# Mutating a minibinder against a tetratricopeptide repeat protein

The target, a tetratricopeptide repeat protein from Pseudomonadota: PATFQQMPANPALTVWLAINKAYLAGAEGGLGPLSLANEAKALLEKVIPTAPNTLDGSAYTSLGSLYYKVPGWPLGFGDDEKAEEMLKKALEINPKGIDPNYFYGDFLAEDGRRTEAKVYLTRAKQAEPRLNRLLADKGRQLEIDAAWEKLK

The starting binder, a minibinder of 93 residues: SERFEEILKKFIRLFERNTERLERLLERSKDDDDPKFERLERLGEMLFKLFFRIRRAPEDYDEDYLEDILAKFDELEAELDEFEEDEDEDEDD

Predicted complex (target, then binder):
Amino acid sequence: PATFQQMPANPALTVWLAINKAYLAGAEGGLGPLSLANEAKALLEKVIPTAPNTLDGSAYTSLGSLYYKVPGWPLGFGDDEKAEEMLKKALEINPKGIDPNYFYGDFLAEDGRRTEAKVYLTRAKQAEPRLNRLLADKGRQLEIDAAWEKLK
Amino acid sequence: SERFEEILKKFIRLFERNTERLERLLERSKDDDDPKFERLERLGEMLFKLFFRIRRAPEDYDEDYLEDILAKFDELEAELDEFEEDEDEDEDD
């Protein structure tokens, strides 16, 4: 029972906390949000080894998005290769989910891979709504529409 | 867009408070079924959804709609205030 003393954390809520910190970093802008992004990264790195399937792979989705949204060296830890690796893991866990398809599509659009981005954004737009998350899914559809506008 | 800036500031302030409370509960709690986690998760989702409604095209919304959004943030602030009062009472001992 190697990790028993390390299991007091709630993995689902830990991922939620990381998602919240990542969103605050994006909403605040500037260099100050980097500490929030670093905190989110650390939380996600704790969840992945012990509970990789938490919230249908959302730890991978969130960590992948941090890697492509945070600046790369020397300002931050951003790394497009790691972003793609993490987002592909999220798709392996939840291939039809709205979030992994949206974030991978958005990453591909930012990376200039326009034709590939449209494939994944289309899948995200067509994904089945989660019955207990209908309002969150509606918000994601608006972001998908925005990503499409950037590709036109 | 002064009204969008006001809404953005309210969102950031309330979302930071909600996030700090979530972090405190995760640092203290050893159980994953504490109903306080569910309350904070719902509050965070509601704050996010309200901001998300207007984030895309803030110039497309009239004054009455923006005031309605601000009023909804006030309602969520009251819920967070209530949560914080309940949590402080549980820490009495």

The site is mostly helical. One target helix presents a largely hydrophobic face, with Leu13, Trp16, Leu17, Tyr23 and Leu24 arranged around the polar Asn20 and Lys21. Just before it lies a loop carrying Ala9 and Asn10, and alongside runs a second stretch of the target, from Arg133 to about Glu143. The binder's first helix lies along the hydrophobic face, while its second helix bridges both parts of the site.

All structures and outcomes here come from a structure prediction model, and real binding may differ.

## 1. Asp31Ala

The binder's Asp31 sits in the acidic loop between its first two helices and makes no steady contact with the target. Replacing it with alanine gives a worse binder in the prediction.

Ala31 does not engage the target either. Farther away, the binder's Lys49 and Arg56 lose their contacts with target Ala136 and Ala146. Nothing local explains the loss, though a small polar side chain may help the loop keep its shape. Asp31 stays.

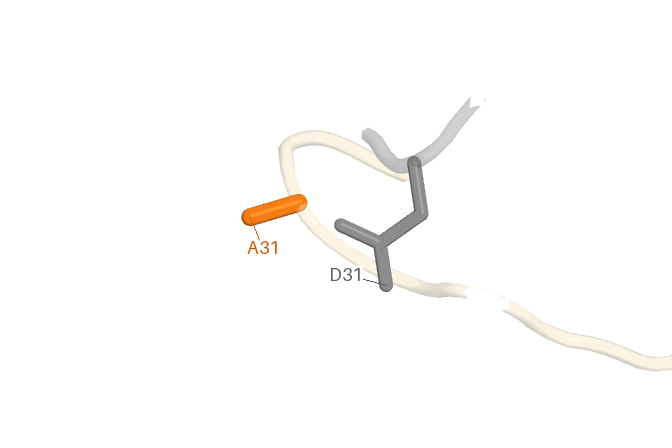
Asp31Ala, with no target residue near enough to draw; close-ups show the old side chain in gray, the new one in orange and any target residues in blue. These views use one predicted model apiece and draw its polar contacts as dashes; the description keeps to bonds found in a majority of the models.

## 2. Leu22Gln

Leu22, on the binder's first helix, rests against target Trp16 and Leu17. Compared with the best design so far, the Leu22Gln variant loses heavily on predicted affinity.

The model can no longer place the binder with confidence, so there are no new contacts to read. Probably a polar amide is a poor substitute between two hydrophobic side chains, where it would give up water without finding hydrogen-bond partners. The leucine is kept.

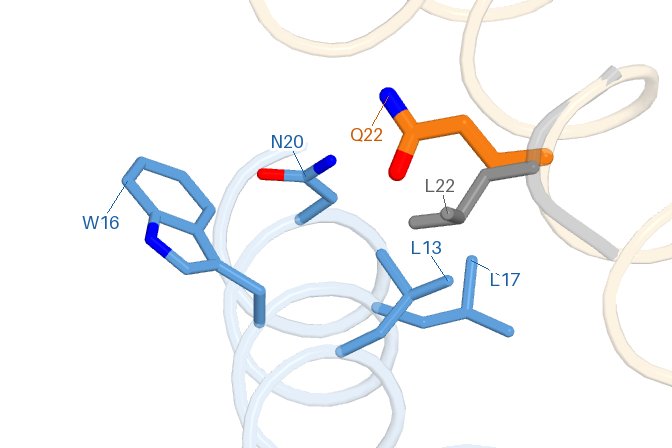
Leu22Gln, shown with target Leu13, Trp16, Leu17 and Asn20.

## 3. Arg55Leu

Arg55, on the binder's second helix, only grazes target Glu143. Predicted affinity after Arg55Leu stands below that of the best design so far.

The variant's position on the target is uncertain. So light a contact hardly explains this, but opposite charges attract at a distance, and leucine may forfeit a useful pull toward the glutamate. Arg55 remains.

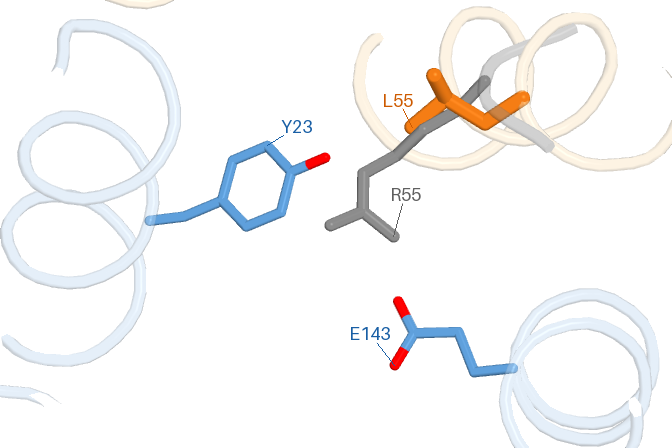
Arg55Leu laid onto the earlier design's pose, with target Tyr23 and Glu143.

## 4. Lys49Asp

Lys49, also on the binder's second helix, lies against target Leu135 and Ala136. Reversing its charge with Lys49Asp produces a gain in predicted binding.

Asp49 forms a salt bridge with target Arg133, and the binder shifts on the site. Binder Asp32, Phe37 and Glu41 pick up contacts with target Ala9, Asn10 and Ala12, respectively, while a few others lapse, including binder Ile12 against target Glu28. An acid probably suits the neighborhood of Arg133 better than another positive charge does. The mutation is carried forward.

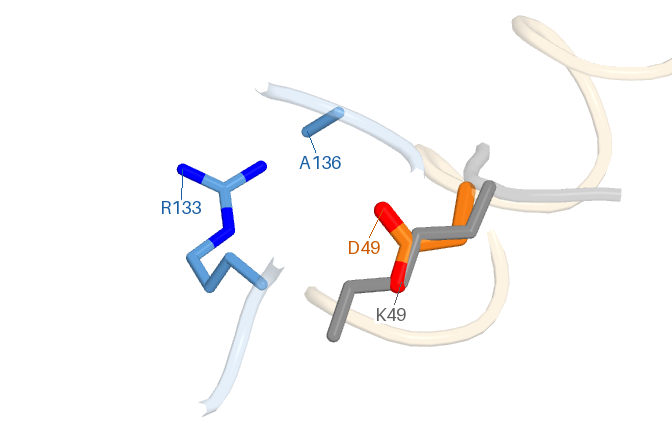
Lys49Asp with target Arg133 and Ala136, the old binder laid onto the new pose.

## 5. Asp32Leu

In the shifted pose, the binder's loop residue Asp32 leans on target Ala9. With leucine here, the model predicts a worse binder.

Leu32 merely brushes target Asn10, so the added hydrophobic surface finds little to cover. An aspartate, comfortable in water and common in turns, seems better suited to this meeting of two loops, and it is retained.

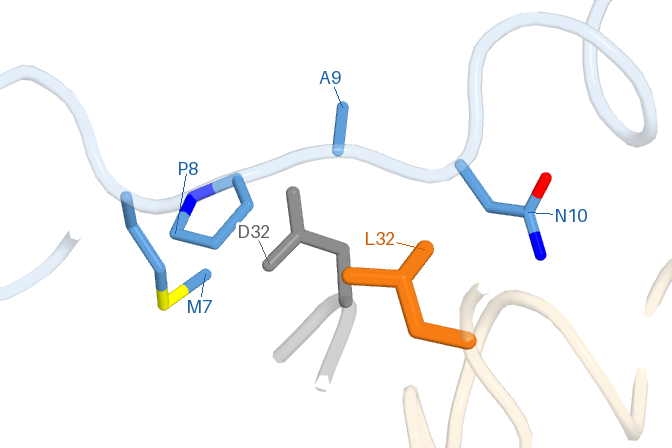
Asp32Leu beside target Met7, Pro8, Ala9 and Asn10.

## 6. Phe15Trp

Phe15, on the binder's first helix, contacts target Asn20 and Leu24. Against the best design so far, the Phe15Trp variant wins on predicted affinity.

Trp15 keeps both contacts, reaches target Tyr23 and makes a hydrogen bond to the backbone of Asn20. The pose moves again: binder Leu22 settles against target Trp16 and Leu17, while binder Leu26 leaves target Thr14 and Leu17. The indole likely helps by offering both a broader ring and an NH donor, which phenylalanine lacks. Trp15 joins Asp49 in the best design so far.

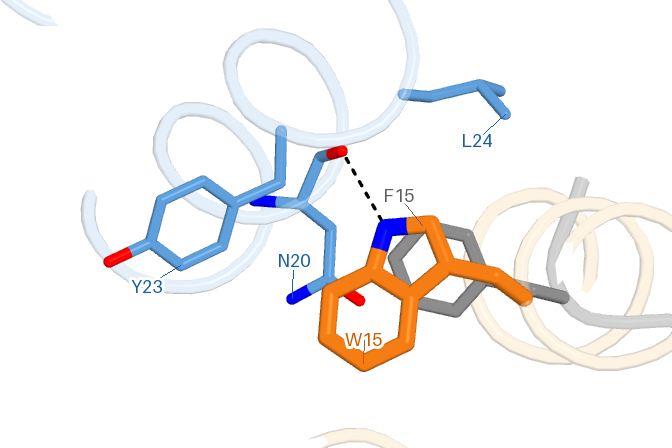
Phe15Trp with target Asn20, Tyr23 and Leu24.

## 7. Glu41Trp

Glu41, on the binder's second helix, lies against target Trp16. Computed affinity after Glu41Trp stands above that of the best design so far.

Trp41 still meets Trp16 and extends to target Leu55 and Arg133. A large aromatic ring can cover hydrophobic groups and lie against an arginine, so it probably fills this space better than glutamate does. Elsewhere, binder Ile12 and Thr19 regain target Glu28 and Leu24, and the hydrogen bond from binder Trp15 moves from the backbone of target Asn20 to its side chain. Trp41 is adopted.

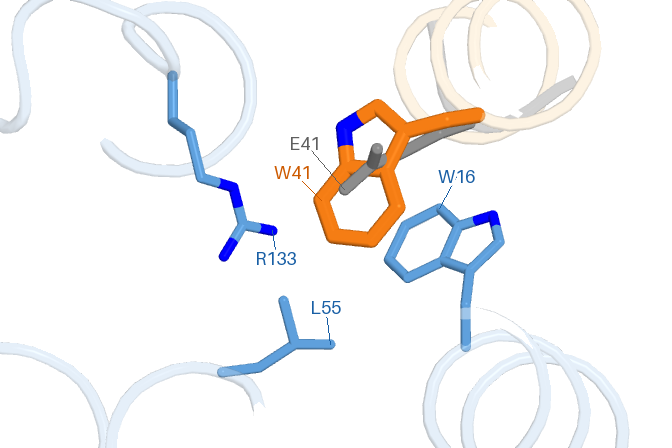
Glu41Trp with target Trp16, Leu55 and Arg133.

## 8. Glu45Thr

One helical turn along, the binder's Glu45 touches target Trp16 and forms a salt bridge with target Arg133. Introduced into the best design so far, Glu45Thr produces a large loss in predicted binding.

Thr45 still touches Trp16, but the salt bridge is gone, and binder Leu22, Leu25 and Leu26 each lose a contact. The missing charge pair is the likeliest cause, and threonine's branched side chain is also less at home in a helix. Glu45 stays.

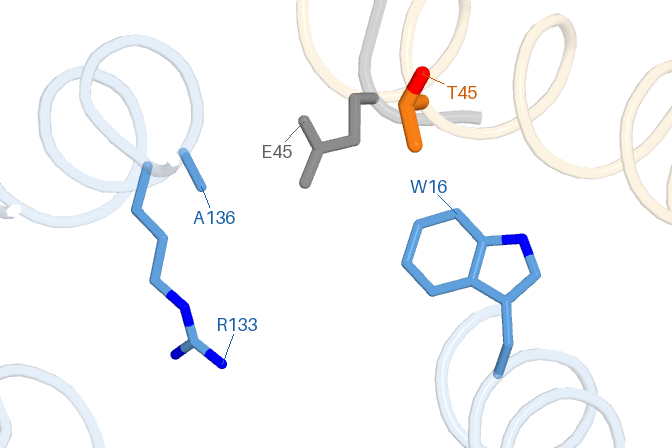
Glu45Thr with target Trp16, Arg133 and Ala136.

## 9. Gly44Trp

Gly44, on the binder's second helix, has only a glancing contact with target Trp16. Tryptophan at this position makes a much worse binder, by the model's estimate.

Trp44 does lie against Trp16, but the binder is displaced, and its Thr19, Leu25 and Asp32 come away from target Leu24, Leu13 and Pro11. The glycine may be providing clearance for the target's ring, so that bulk here disturbs the fit elsewhere. The mutation is dropped.

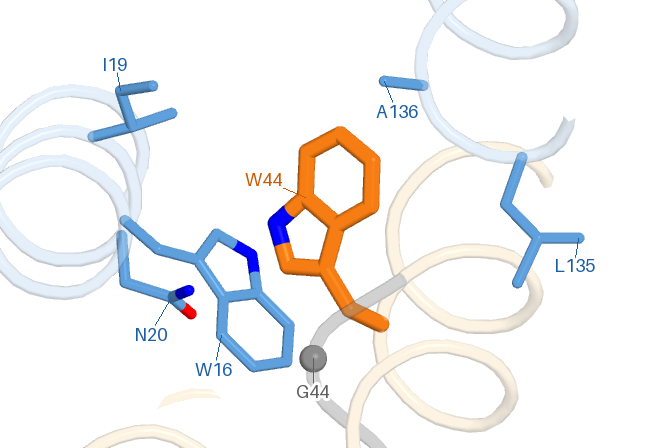
Gly44Trp among target Trp16, Ile19, Asn20, Leu135 and Ala136.

## 10. Asp33Asn

Asp33, in the binder's loop, has no lasting contact with the target. The Asp33Asn variant ties with the best design so far on predicted affinity.

Asn33 also stays clear of the target. Binder Glu23 is no longer close to the like-charged target Glu39, but this brings no evident benefit. The charge at position 33 appears to matter little, and the design keeps Asp33.

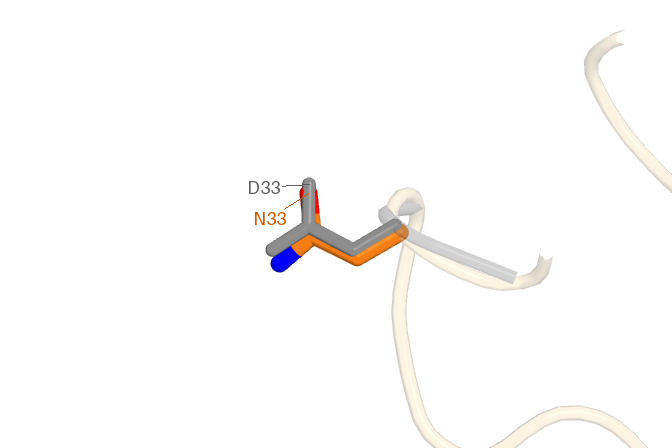
Asp33Asn, with no target residue close enough to be drawn.

## 11. Phe37Leu

Phe37, near the start of the binder's second helix, covers target Ala12, Leu13 and Trp16. Modelled affinity after Phe37Leu stands far below that of the best design so far.

Leu37 reaches only Leu13. Binder Trp41 picks up target Ala12 and Leu13, but binder Leu22 loses target Trp16 and Asn20. Hydrophobicity alone seems insufficient here, and the flat phenyl ring is probably what spans the patch. Phe37 is retained.

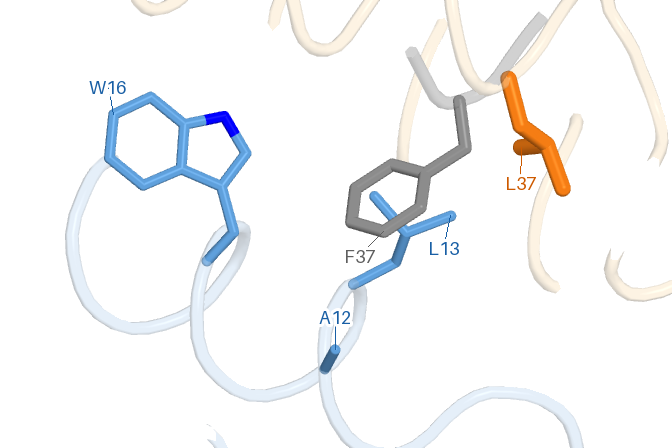
Phe37Leu with target Ala12, Leu13 and Trp16.

## 12. Asp31Asn

By now the binder's Asp31 just skims target Ala9 and Asn10. Changing it to asparagine produces no net change in predicted binding.

Residue 31 gains a hydrogen bond from its backbone to target Asn10, to no apparent advantage. Alanine fared worse here, albeit in the starting design, so a small polar side chain may count for more than the charge. Asp31 is left in place.

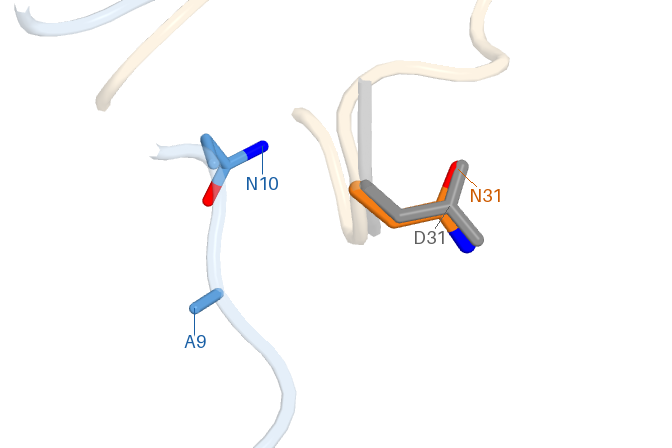
Asp31Asn beside target Ala9 and Asn10.

## 13. Gly44Lys

This design returns to the binder's Gly44, at the edge of target Trp16, with a long, flexible side chain. The prediction for Gly44Lys is a much worse binder.

Lys44 lies against Trp16, while contacts along the binder's first helix rearrange: Thr19 loses target Leu24 and Leu22 loses target Asn20. Tryptophan and lysine differ greatly in chemistry, so their shared outcome points to a lack of room. Gly44 stays.

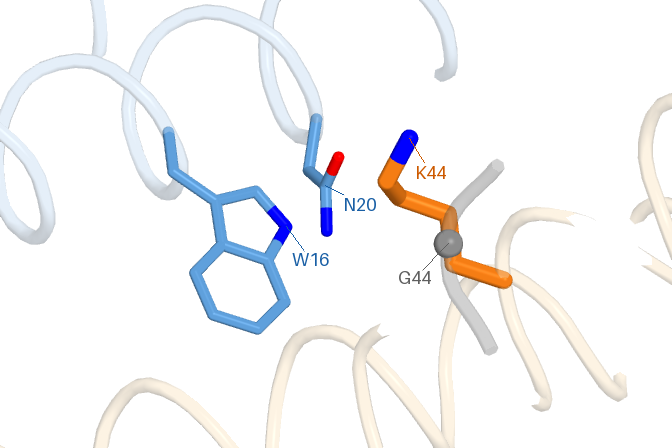
Gly44Lys with target Trp16 and Asn20.

## 14. Glu23Met

Glu23, on the binder's first helix, touches target Leu17 and forms a salt bridge with target Lys21, although it also sits near the like-charged target Glu39. Against the best design so far, Glu23Met loses by a wide margin on computed affinity.

The model finds no reliable placement for this variant. Methionine would remove the repulsion and could suit Leu17, but it cannot pair with Lys21, and that pairing presumably matters more. The glutamate is kept.

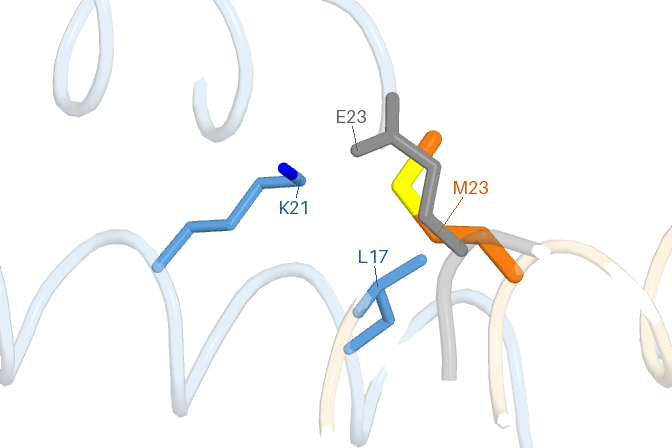
Glu23Met with target Leu17 and Lys21.

## 15. Phe37Tyr

Phe37Tyr adds a hydroxyl to the binder ring that covers target Ala12, Leu13 and Trp16. Expected affinity then falls far below that of the best design so far.

Like leucine before it, Tyr37 holds on to Leu13 alone. Nearby, binder Leu26 loses target Asn10, and binder Asp32 loses both Asn10 and Pro11. The spot seems closely matched to phenylalanine, with little tolerance for a smaller side chain or a polar tip. Phe37 remains.

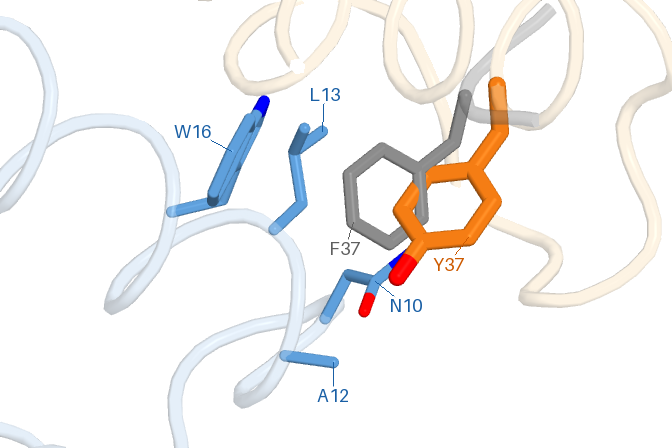
Phe37Tyr with target Asn10, Ala12, Leu13 and Trp16.

## 16. Leu22Ile

The binder's Leu22 now contacts target Trp16, Leu17 and Asn20. Swapping it for its isomer, isoleucine, produces a large loss in predicted binding.

Ile22 keeps Trp16 and Leu17 but trades Asn20 for target Leu13. Binder Asp32 loses its contacts with target Pro11 and Ala12, including a hydrogen bond to the Ala12 backbone. Branching closer to the main chain may alter how the helix sits. Together with the glutamine result, this suggests that both shape and hydrophobicity matter, and Leu22 stays.

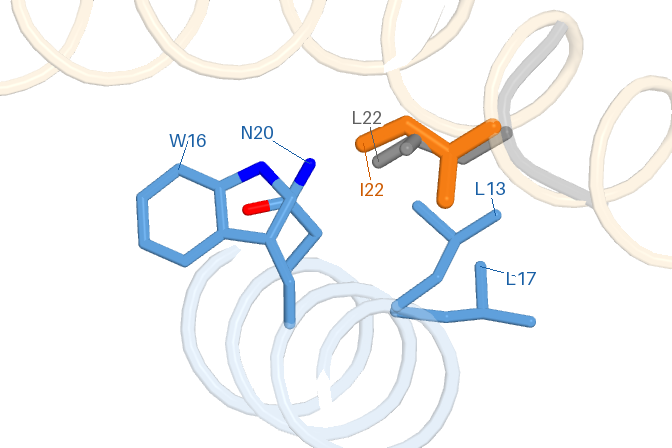
Leu22Ile with target Leu13, Trp16, Leu17 and Asn20.

## 17. Thr19Val

Thr19, on the binder's first helix, rests on target Leu24. Valine, similar in shape but without the hydroxyl, gives essentially no change in predicted binding.

Val19 contacts target Asn20 and Lys21 instead, and binder Glu23 lies more closely against Lys21. The hydroxyl appears dispensable, with one set of contacts worth about as much as the other. The mutation is not carried forward.

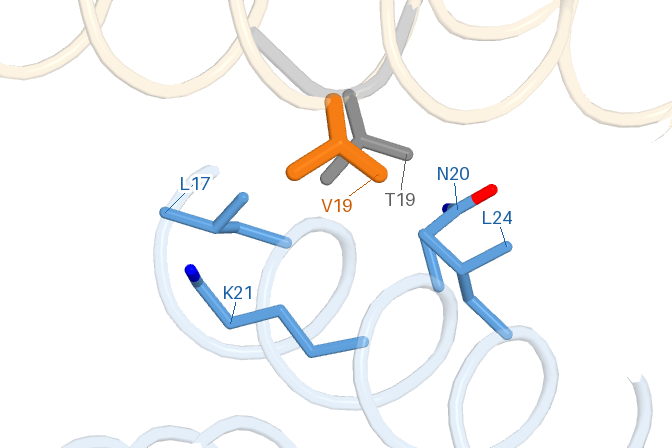
Thr19Val with target Leu17, Asn20, Lys21 and Leu24.

## The final design

The best design overall is design 7, which carries Phe15Trp/Glu41Trp/Lys49Asp. It is predicted to bind far better than the starting design, and its interface is modelled with confidence.

Its sequence: SERFEEILKKFIRLWERNTERLERLLERSKDDDDPKFERLWRLGEMLFDLFFRIRRAPEDYDEDYLEDILAKFDELEAELDEFEEDEDEDEDD

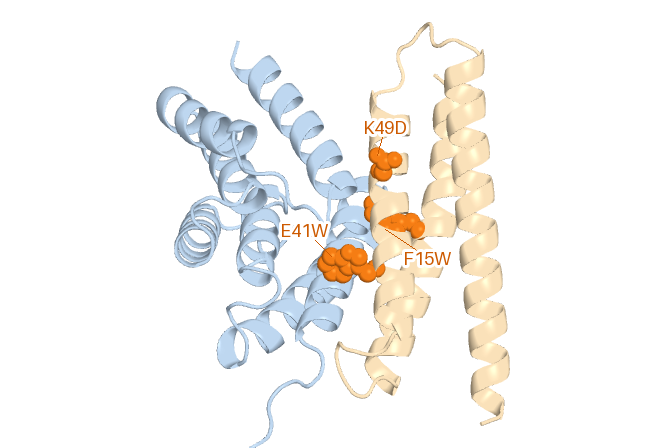
The final complex, with the target in pale blue, the binder in pale orange and the side chains that differ from the start as orange spheres.

## What this target wants from a binder

The predictions favor a close-fitting hydrophobic cluster around target Trp16. On the binder, that means leucine at 22, phenylalanine at 37 and tryptophan at 41, which also reaches target Leu55 and Arg133. Binder Phe48 lies against Trp16 too, though it is untested. Farther along, tryptophan is favored at binder position 15, where it covers target Tyr23 and Leu24 and hydrogen-bonds to Asn20.

Around this core, the predictions favor acids facing the target's basic residues: binder Glu23 with target Lys21, and binder Glu45 with target Arg133. Aspartate is preferred to lysine at binder position 49, although in the final model it rests on target Leu135 and no longer shows its salt bridge. In the binder's loop, Asp32 ends up hydrogen-bonded to the backbone of target Ala12 and Leu13, and is preferred to leucine.

The changes the predictions most disfavor are bulk at binder Gly44, loss of the acid at 23 or 45, and even conservative swaps at 22 and 37. Alanine at 31 and leucine at 55 also carry a predicted cost, despite how little these positions touch the target. The only latitude seen is for near matches in shape at binder positions 19, 31 and 33: valine for threonine, or asparagine for aspartate.